User: What surface does the nanobody cover on this 3'-5' exonuclease from Eubacteriales?

Target: MLESLFQTYDSVIVLDTETTGVNCKSDEIIELGFLRLDRAGERTEEDYLIRLSPGRRLPPVITQLTGIREDELFQNGVEKDVAAEAFVRSLAGEKPLVCAYNAQFDLCFLFYFLHRLGCDGVLQKAQFLDIMAIYKDRRDYPHKLCNAVESYGVDGVNSHRAVDDVNAALEVLLAMERERGDIERYINLFGYNPKYGPPKPQIGSVRYEPQPYQRQKLLYE

Starting nanobody: QVQLVESGGGLVQAGGSLRLSCAASGFIFSIVNLHWYRQAPGKEREWVAAIEAKGGDTHYADSVKGRFTISRDNAKNTVYLQMNSLKPEDTAVYYCNVDYVLNPTLSLDYWGQGTQVTVSS

Predicted structure:
């Protein structure tokens, strides 16, 4: 299971976020789910609903898309520093690899979330893998997580909870490793649509390469 | 509340044409990608076409390229599927769906009743 990755990394973290919108600088994380695997095969899962900043409201469309209600954030959400501390603890060890499906999105939100709490420096030791970048090289549009789940015939519980998306993303990654043994070549290598240009902001350790539809070569070539 | 309502299906002879519509409400139409899917009896649902919010790029499954055209009218919150040169294998219930432009893990988790397209040989 992920043996090529564990030759280099002592832990693999797969994460997903639900947010109040699409702007990582001004919108907030309302759910943070992550799973940690270590080289010994130990597996932990955590999922935190996160309280909104005072005065913030949850747009109704987000409830409809995510199933997350504003009242449950108020009643059941943890404070931001509680979720941040748990995530920082999950990066313990020498060489964590942090994965997500469309990792640029989640990592931008995560960076500003940690930055406002003064603990974004923990990300400097991590390396990053975008599971979607692998999938884009192997299958035609569309490239949503649900399309990848269907394409590989893996089990995925679609409950709109972040940890369920985390587990589905992991299953897709495992299927891609079995299909072709090159997933490690996508570490710190993200694709972007050249029509829109590379993303802003960029993650300093990540190389960005165009990944247009109808490619003739893999992202790492 | 998000609502997607498909219409325009019917019975048509092979070689004929139909135009499907999907009326959308309850979200910002200009920031979603719009899709058509179809499901034939006894088969899994399959993706047919998409039109992106940004730039208006269109995408098609190989089985429909050159025959189907997806379009959107943001002023009417409506997506269309123009289906030409219809074949019996296009017989299916057609559904529209949306995804949020920058979060590919986020999708609607229900499917409406759709609109039936039946192509006779």
């Amino acid at each position: 299971m992920l043996e090529s990755l564990f030759q280099t990394y002592d832990s693999v973290i797969v994460l997903d976020t639900e947010t109040t919108g699409v702007n990582c600088k001004s919108d907030e994380i309302i759910e943070l789910g992550f799973l940690r695997l270590d080289r010994a095969g130990e597996r932990t899962e955590e999922d935190y609903l996160i309280r909104l900043s005072p005065g913030r409201r949850l747009p109704p469309v987000i409830t409809q898309l995510t199933g997350i209600r504003e009242d449950e954030l108020f009643q059941n959400g943890v404070e931001k520093d509680v979720a941040a501390e748990a995530f920082v603890r999950s990066l313990a060890g020498e060489k964590p690899l942090v994965c997500a499906y469309n990792a640029q999105f989640d990592l931008c939100f995560l960076f500003y979330f940690l930055h406002r709490l003064g603990c974004d420096g923990v990300l400097q030791k991590a390396q990053f893998l975008d599971i979607m970048a692998i999938y884009k090289d192997r299958r035609d549009y569309p490239h949503k997580l649900c399309n990848a789940v269907e394409s590989y015939g893996v089990d995925g519980v679609n409950s709109h909870r972040a940890v369920d998306d985390v587990n589905a993303a992991l299953e897709v990654l495992l299927a891609m490793e079995r299909e072709r043994g090159d997933i490690e070549r996508y570490i710190n290598l993200f694709g972007y649509n050249p029509k829109y240009g590379p993303p802003k902001p960029q993650i300093g350790s990540v190389r960005y390469e165009p990944q247009p539809y109808q490619r003739q070569k893999l992202l790492y070539e | 509340q998000v609502q997607l309502v498909e219409s325009g299906g019917g019975l048509v002879q092979a070689g004929g044409s139909l135009r499907l519509s999907c009326a959308a409400s309850g979200f910002i139409f200009s920031i979603v990608n719009l899709h058509w899917y179809r499901q034939a009896p006894g088969k899994e649902r399959e993706w047919v076409a998409a039109i992106e919010a940004k730039g208006g790029d269109t995408h098609y499954a190989d089985s429909v390229k050159g025959r189907f055209t997806i379009s959107r009218d943001n002023a009417k919150n409506t997506v269309y599927l123009q289906m030409n040169s219809l074949k019996p294998e296009d017989t299916a219930v057609y559904y529209c769906n949306v995804d949020y432009v920058l979060n590919p893990t986020l999708s609607l988790d229900y499917w409406g009743q759709g609109t039936q397209v039946t192509v006779s040989s």

Model: It covers mostly loops and helices, mixing charged and hydrophobic side chains. All structures and binding effects here are computed predictions rather than experimental measurements. Numbering runs sequentially along each chain, without an antibody scheme.

User: What does p.Tyr100Ile + p.Ser107Asp do in the nanobody's CDR3 loop?

Model: It ranks worse, so the start remains the working design. Neither sequence docks convincingly, leaving no contacts to explain why.

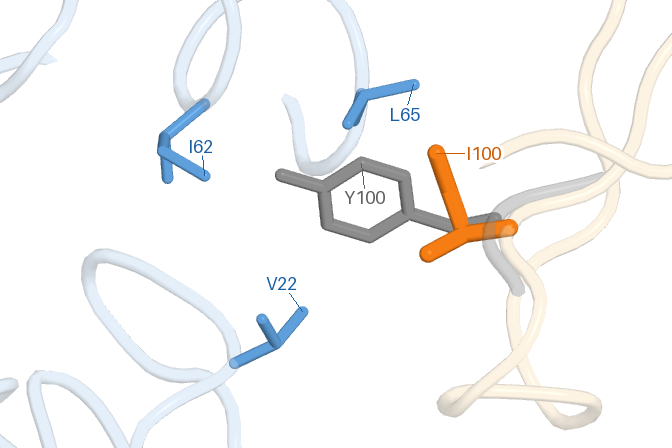
The p.Tyr100Ile change, old side chain gray and new orange, with target Val22, Ile62 and Leu65 in blue. Only one of the repeated predictions is pictured each time, with dashes for its possible hydrogen bonds; the text goes by what most predictions agree on, which may be fewer bonds.

User: And p.Tyr100Phe alone?

Model: It is predicted to be tolerated, with no gain, and is not kept. Removing the hydroxyl leaves the nanobody's placement uncertain.

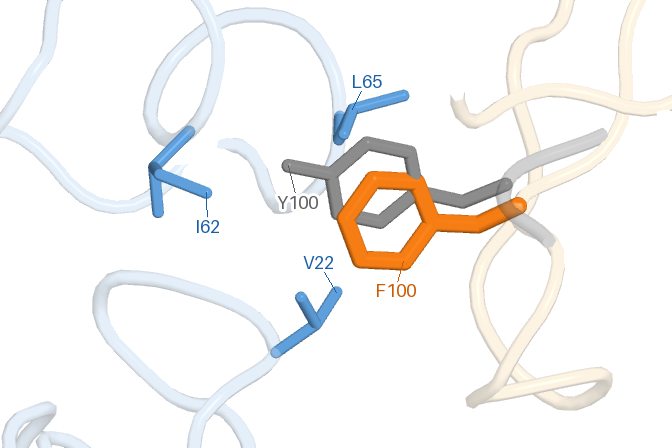
The p.Tyr100Phe change with target Val22, Ile62 and Leu65.

User: What about p.Val101Gly + p.Leu102Trp, also in CDR3?

Model: This ranks better and becomes the working design. A defined pose emerges, with binder Trp102 against target Val22, Leu65 and Phe105, a hydrophobic patch suited to a large ring. Binder Gly101 makes no consistent contact but may help the loop bend. Either change could contribute.

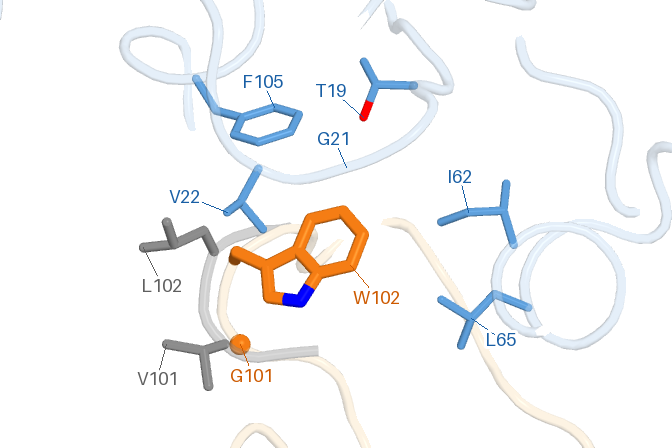
The p.Val101Gly + p.Leu102Trp changes with target Val22, Leu65 and Phe105.

User: How does p.Ser107Arg fare in that loop?

Model: It is predicted to be advantageous and is kept. Serine only grazes target Cys146. Arginine lies along target Ser159, His160 and Arg161, hydrogen-bonds to the His160 backbone and forms salt bridges with Glu18 and Glu31. Reaching those acids plausibly outweighs losses such as binder Asn103's hydrogen bond to target Glu18.

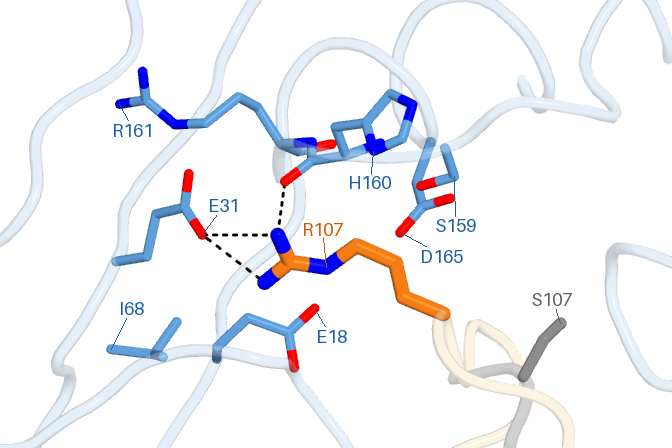
The p.Ser107Arg change with target Glu18, Glu31 and His160.

User: What of p.Phe27Trp + p.Gly55Asp, in CDR1 and CDR2?

Model: The pair ranks about the same and is not adopted. Unlike phenylalanine, the tryptophan rests on target Leu65. The aspartate turns glancing contacts into a salt bridge with target Lys195 and a hydrogen bond to Tyr196. However, binder Lys54 and Asp57 lose contacts there, perhaps cancelling the gain.

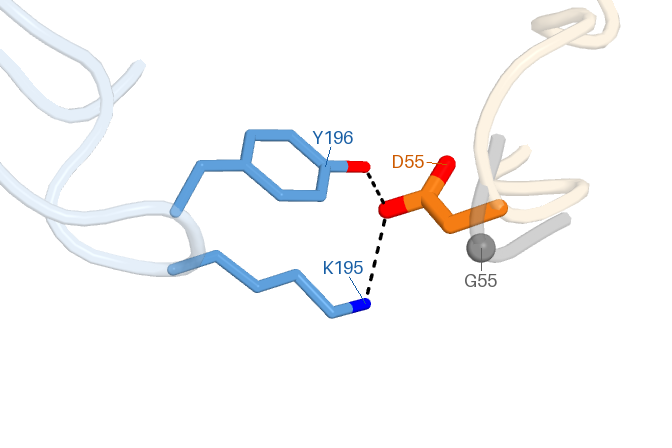
The p.Gly55Asp change with target Lys195 and Tyr196.

User: And p.Phe27Ile + p.Asn33Leu in CDR1?

Model: That ranks far worse and is dropped. The isoleucine only brushes target Gln64, while leucine, like asparagine, skims target Tyr141. Target Tyr196 loses packing from binder Lys54 but gains a hydrogen bond from binder Glu52. These small shifts do not explain the large decline.

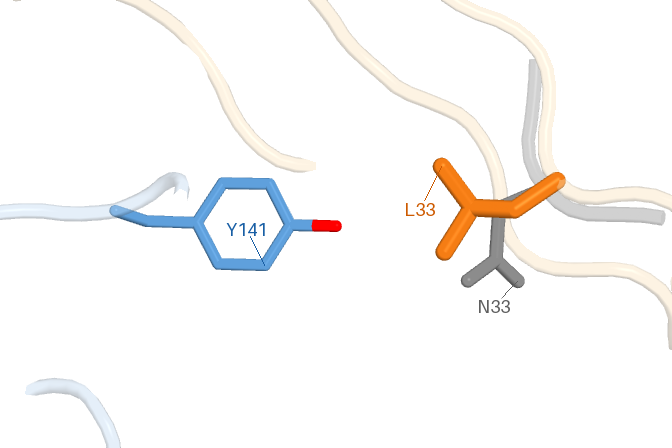
The p.Asn33Leu change with target Tyr141.

User: What happens with p.Asn103Lys + p.Pro104Ala in CDR3?

Model: It ranks better, and both changes carry forward. Asparagine hardly reaches target Glu18, whereas lysine forms a salt bridge with target Asp16, hydrogen-bonds to the Thr17 backbone and lies against Phe105. Alanine gives up target Met132 but retains proline's packing on target Tyr101 and Asn102 and its backbone bond with Leu145. Positive charge near the acids may help, though this round cannot separate the changes.

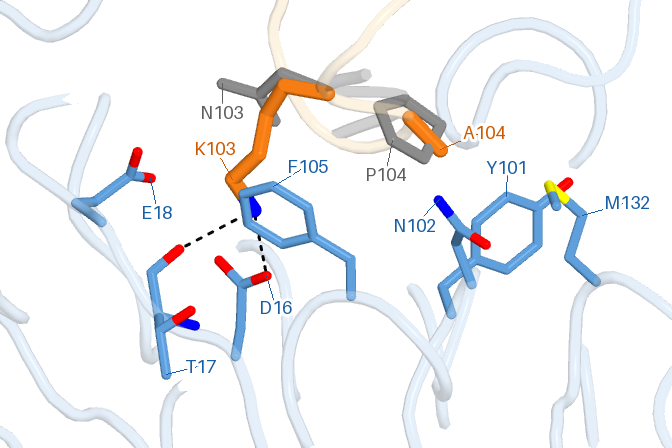
The p.Asn103Lys + p.Pro104Ala changes with target Asp16, Tyr101 and Met132.

User: How about p.Ile31Ser + p.Thr105Ile, in CDR1 and CDR3?

Model: This ranks far better and becomes the working design. Binder position 31 has no stable contact either way. Isoleucine loses threonine's hydrogen bond to target Asp16 but still meets target Tyr101, Leu145 and Asp165, where the ring and leucine may prefer a nonpolar neighbor. Binder Lys103 switches its salt bridge to target Glu18, and framework Val2 and Tyr37 gain contacts with target Gln64 and Asn147, respectively. The credit belongs to the pair.

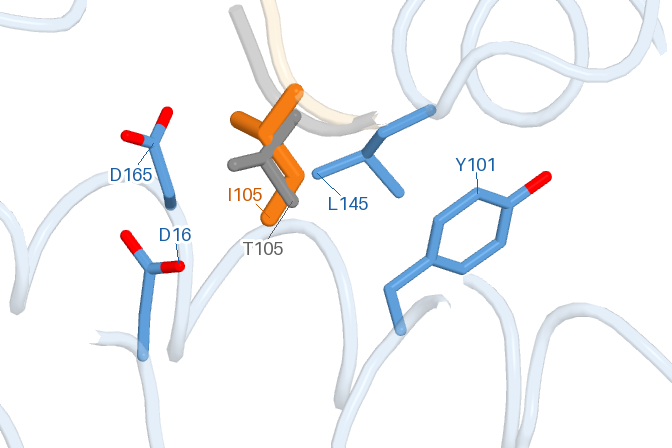
The p.Thr105Ile change with target Asp16, Tyr101, Leu145 and Asp165.

User: What does p.Tyr100Trp + p.Ile105Thr do?

Model: It ranks worse and is set aside. Tyrosine touches target Val61 and Leu65 and bonds through its backbone to Lys144; tryptophan retains only Leu65. Threonine regains its hydrogen bond to target Asp16, but binder Asp99 loses its salt bridge to target Lys144. This fits a preference for isoleucine without isolating it.

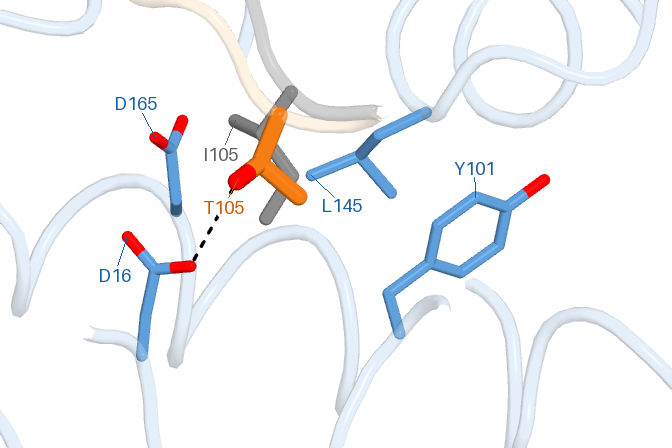
The p.Ile105Thr change with target Asp16, Tyr101, Leu145 and Asp165.

User: And p.Gly26Leu + p.Lys54Glu, in CDR1 and CDR2?

Model: The pair is predicted to be very damaging, so neither stays. Glycine's backbone hydrogen bond to target Gln64 disappears, as do lysine's backbone bond and packing with target Tyr196. Both replacements make only faint contact, so either loss may matter.

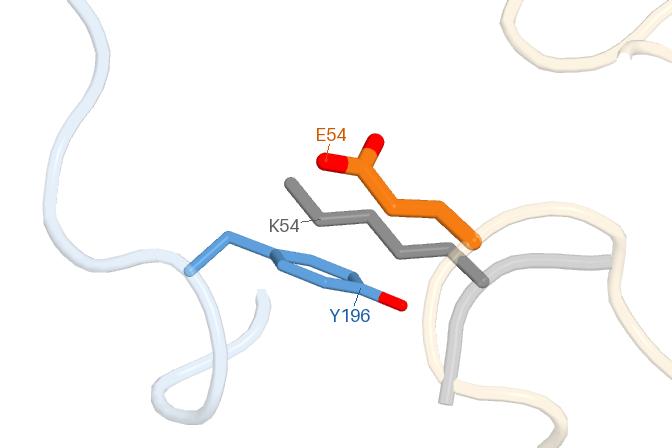
The p.Lys54Glu change with target Tyr196.

User: What about p.Asn33Ile + p.Asp99Lys, in CDR1 and CDR3?

Model: It ranks far worse and is discarded. Binder Asn33 only skims target Tyr141, but binder Asp99 forms a salt bridge with target Lys144, which a lysine might repel. That remains an inference, since the variant cannot be placed reliably.

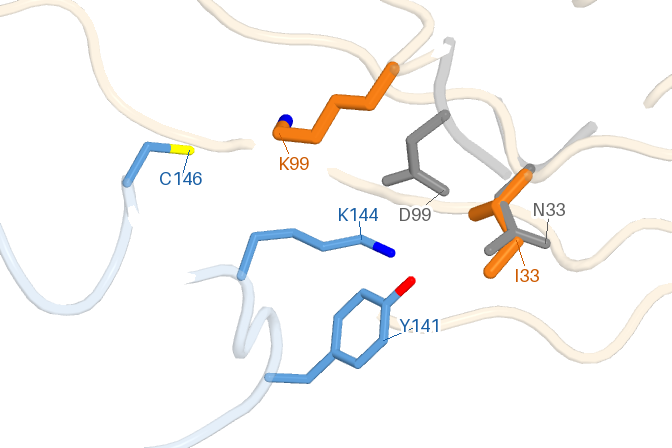
The p.Asn33Ile + p.Asp99Lys changes overlaid on the earlier pose, with target Tyr141 and Lys144.

User: How does p.Arg107Val fare?

Model: It ranks far worse, so arginine stays. Valine merely grazes target Cys146, and this position's salt bridges to target Glu18 and Glu31 vanish. A short hydrophobic group apparently cannot replace a long, positive one.

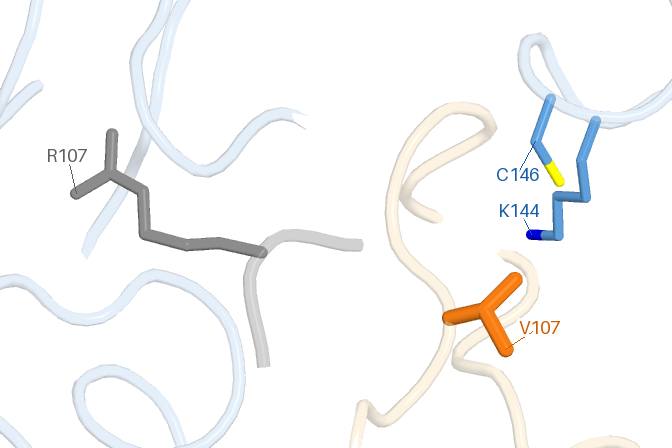
The p.Arg107Val change with target Lys144 and Cys146, the old binder overlaid on the new pose.

User: And p.Arg107Gly?

Model: This too is predicted to be very damaging and is rejected. Glycine holds no lasting contact, and binder Leu108 loses its backbone bond with target Leu65. Both replacements suffering suggests that the cost comes from losing arginine, rather than from valine's shape.

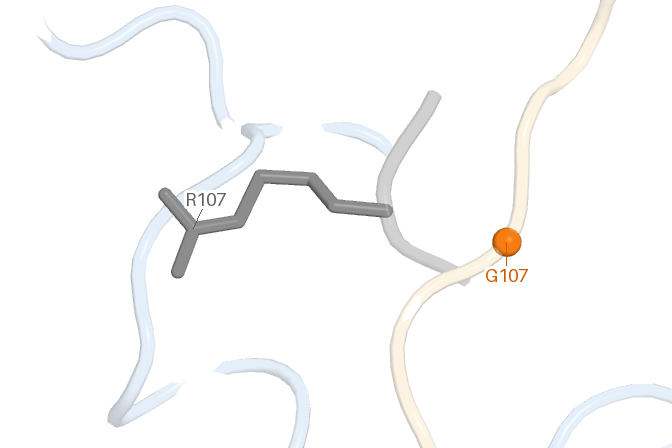
The p.Arg107Gly change, the old binder overlaid on the new pose, with no target residue near enough to draw.

User: What comes of p.Asp99Ser + p.Tyr100Lys?

Model: It ranks far worse, leaving the working design unchanged. Serine still touches target Lys144 but cannot form the salt bridge. The new lysine pairs with target Glu18 and keeps Leu65, but loses tyrosine's contact with Val61. The added charge pair seemingly cannot repay those losses.

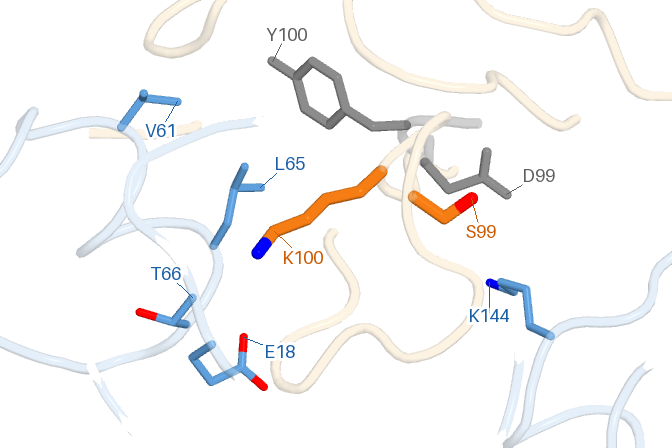
The p.Asp99Ser + p.Tyr100Lys changes with target Glu18, Val61, Leu65 and Lys144.

User: What does p.Gly26Leu do by itself?

Model: It is predicted to be very damaging even alone, and glycine stays. Leucine rests against target Gln64 but lacks the backbone hydrogen bond. Binder Phe27 and Ile28 gain contact with target Val61, while binder Asp99 and Lys103 lose their salt bridges to target Lys144 and Glu18. Bulk in CDR1 may therefore shift how CDR3 sits.

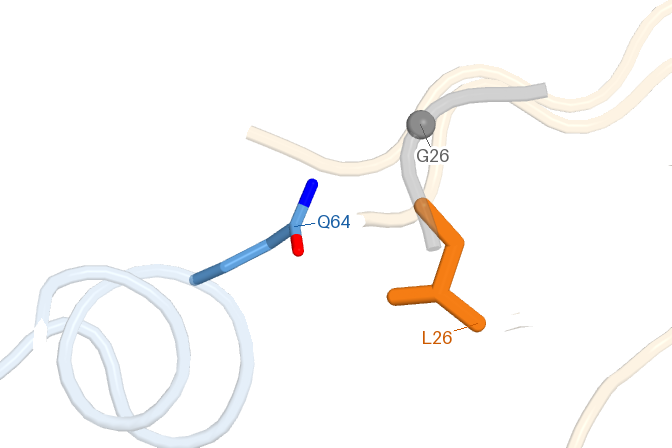
The p.Gly26Leu change with target Gln64.

User: And p.Trp102Phe + p.Arg107Ser?

Model: This ranks far worse and is not kept. No dependable pose remains. It shrinks the ring facing target Val22, Leu65 and Phe105 and removes the charge facing Glu18 and Glu31. Losing arginine could suffice, so phenylalanine's own effect is unknown.

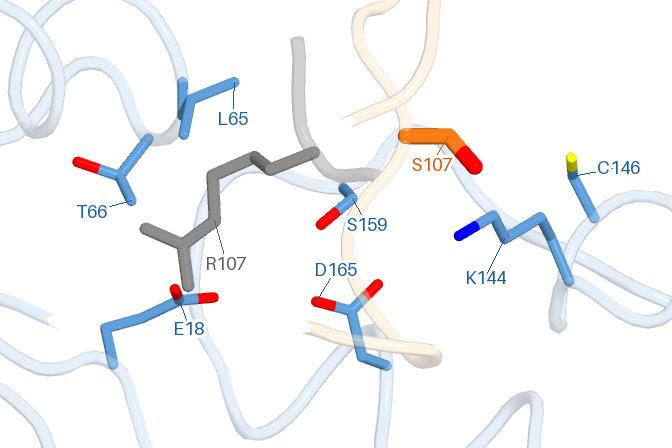
The p.Arg107Ser change overlaid on the earlier pose, with target Glu18, Cys146 and Ser159.

User: What about p.Trp102Leu + p.Ala104Pro?

Model: The pair ranks far worse and is dropped. Leucine bonds through its backbone to target Asn102 but loses tryptophan's hydrophobic packing. Proline regains target Met132 but lacks the backbone bond to Leu145. Proline makes that bond in an earlier round, so the loss may reflect a shifted loop.

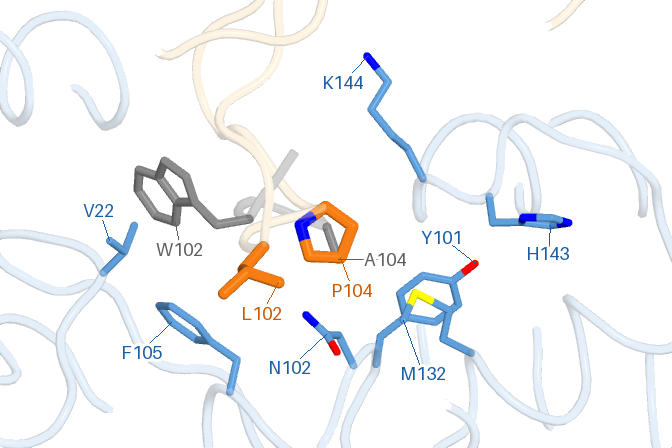
The p.Trp102Leu + p.Ala104Pro changes with target Val22, Asn102, Phe105 and Met132.

User: Which design ranks best overall?

Model: The working design from round eight, carrying p.Ile31Ser + p.Val101Gly + p.Leu102Trp + p.Asn103Lys + p.Pro104Ala + p.Thr105Ile + p.Ser107Arg. It ranks far better than the start, with a confidently predicted interface.

Its sequence: QVQLVESGGGLVQAGGSLRLSCAASGFIFSSVNLHWYRQAPGKEREWVAAIEAKGGDTHYADSVKGRFTISRDNAKNTVYLQMNSLKPEDTAVYYCNVDYGWKAILRLDYWGQGTQVTVSS

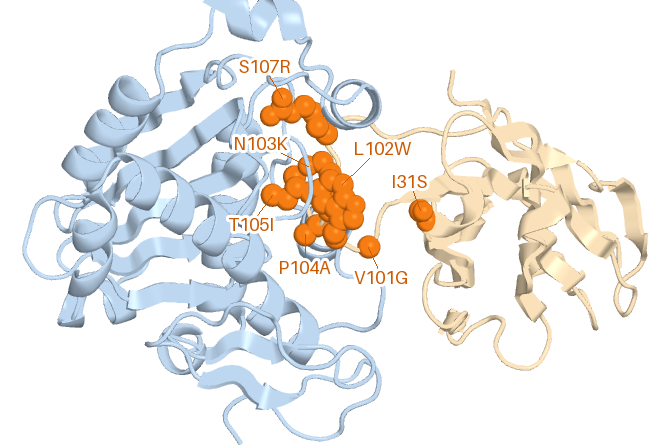
The final complex, target pale blue and binder pale orange, with side chains that differ from the start as orange spheres.

User: What does this target want from a binder?

Model: The predictions favor a CDR3 combining positive charge with hydrophobic packing. The clearest case is binder Arg107, reaching target Glu18 and Glu31. Paired changes support a large aromatic at binder 102 against target Val22, Leu65 and Phe105, and a nonpolar residue at binder 105 against target Tyr101 and Leu145. They also support the binder's Lys103 near the acids, a small Ala104, Tyr100 on target Val61 and Leu65, and Asp99 opposite target Lys144.

Outside CDR3, the predictions favor keeping binder Gly26 beside target Gln64. They argue against bulk there and against short, uncharged residues at binder 107. Less certainly, they disfavor removing the binder's acid at 99, shrinking its Trp102 or making its position 33 hydrophobic.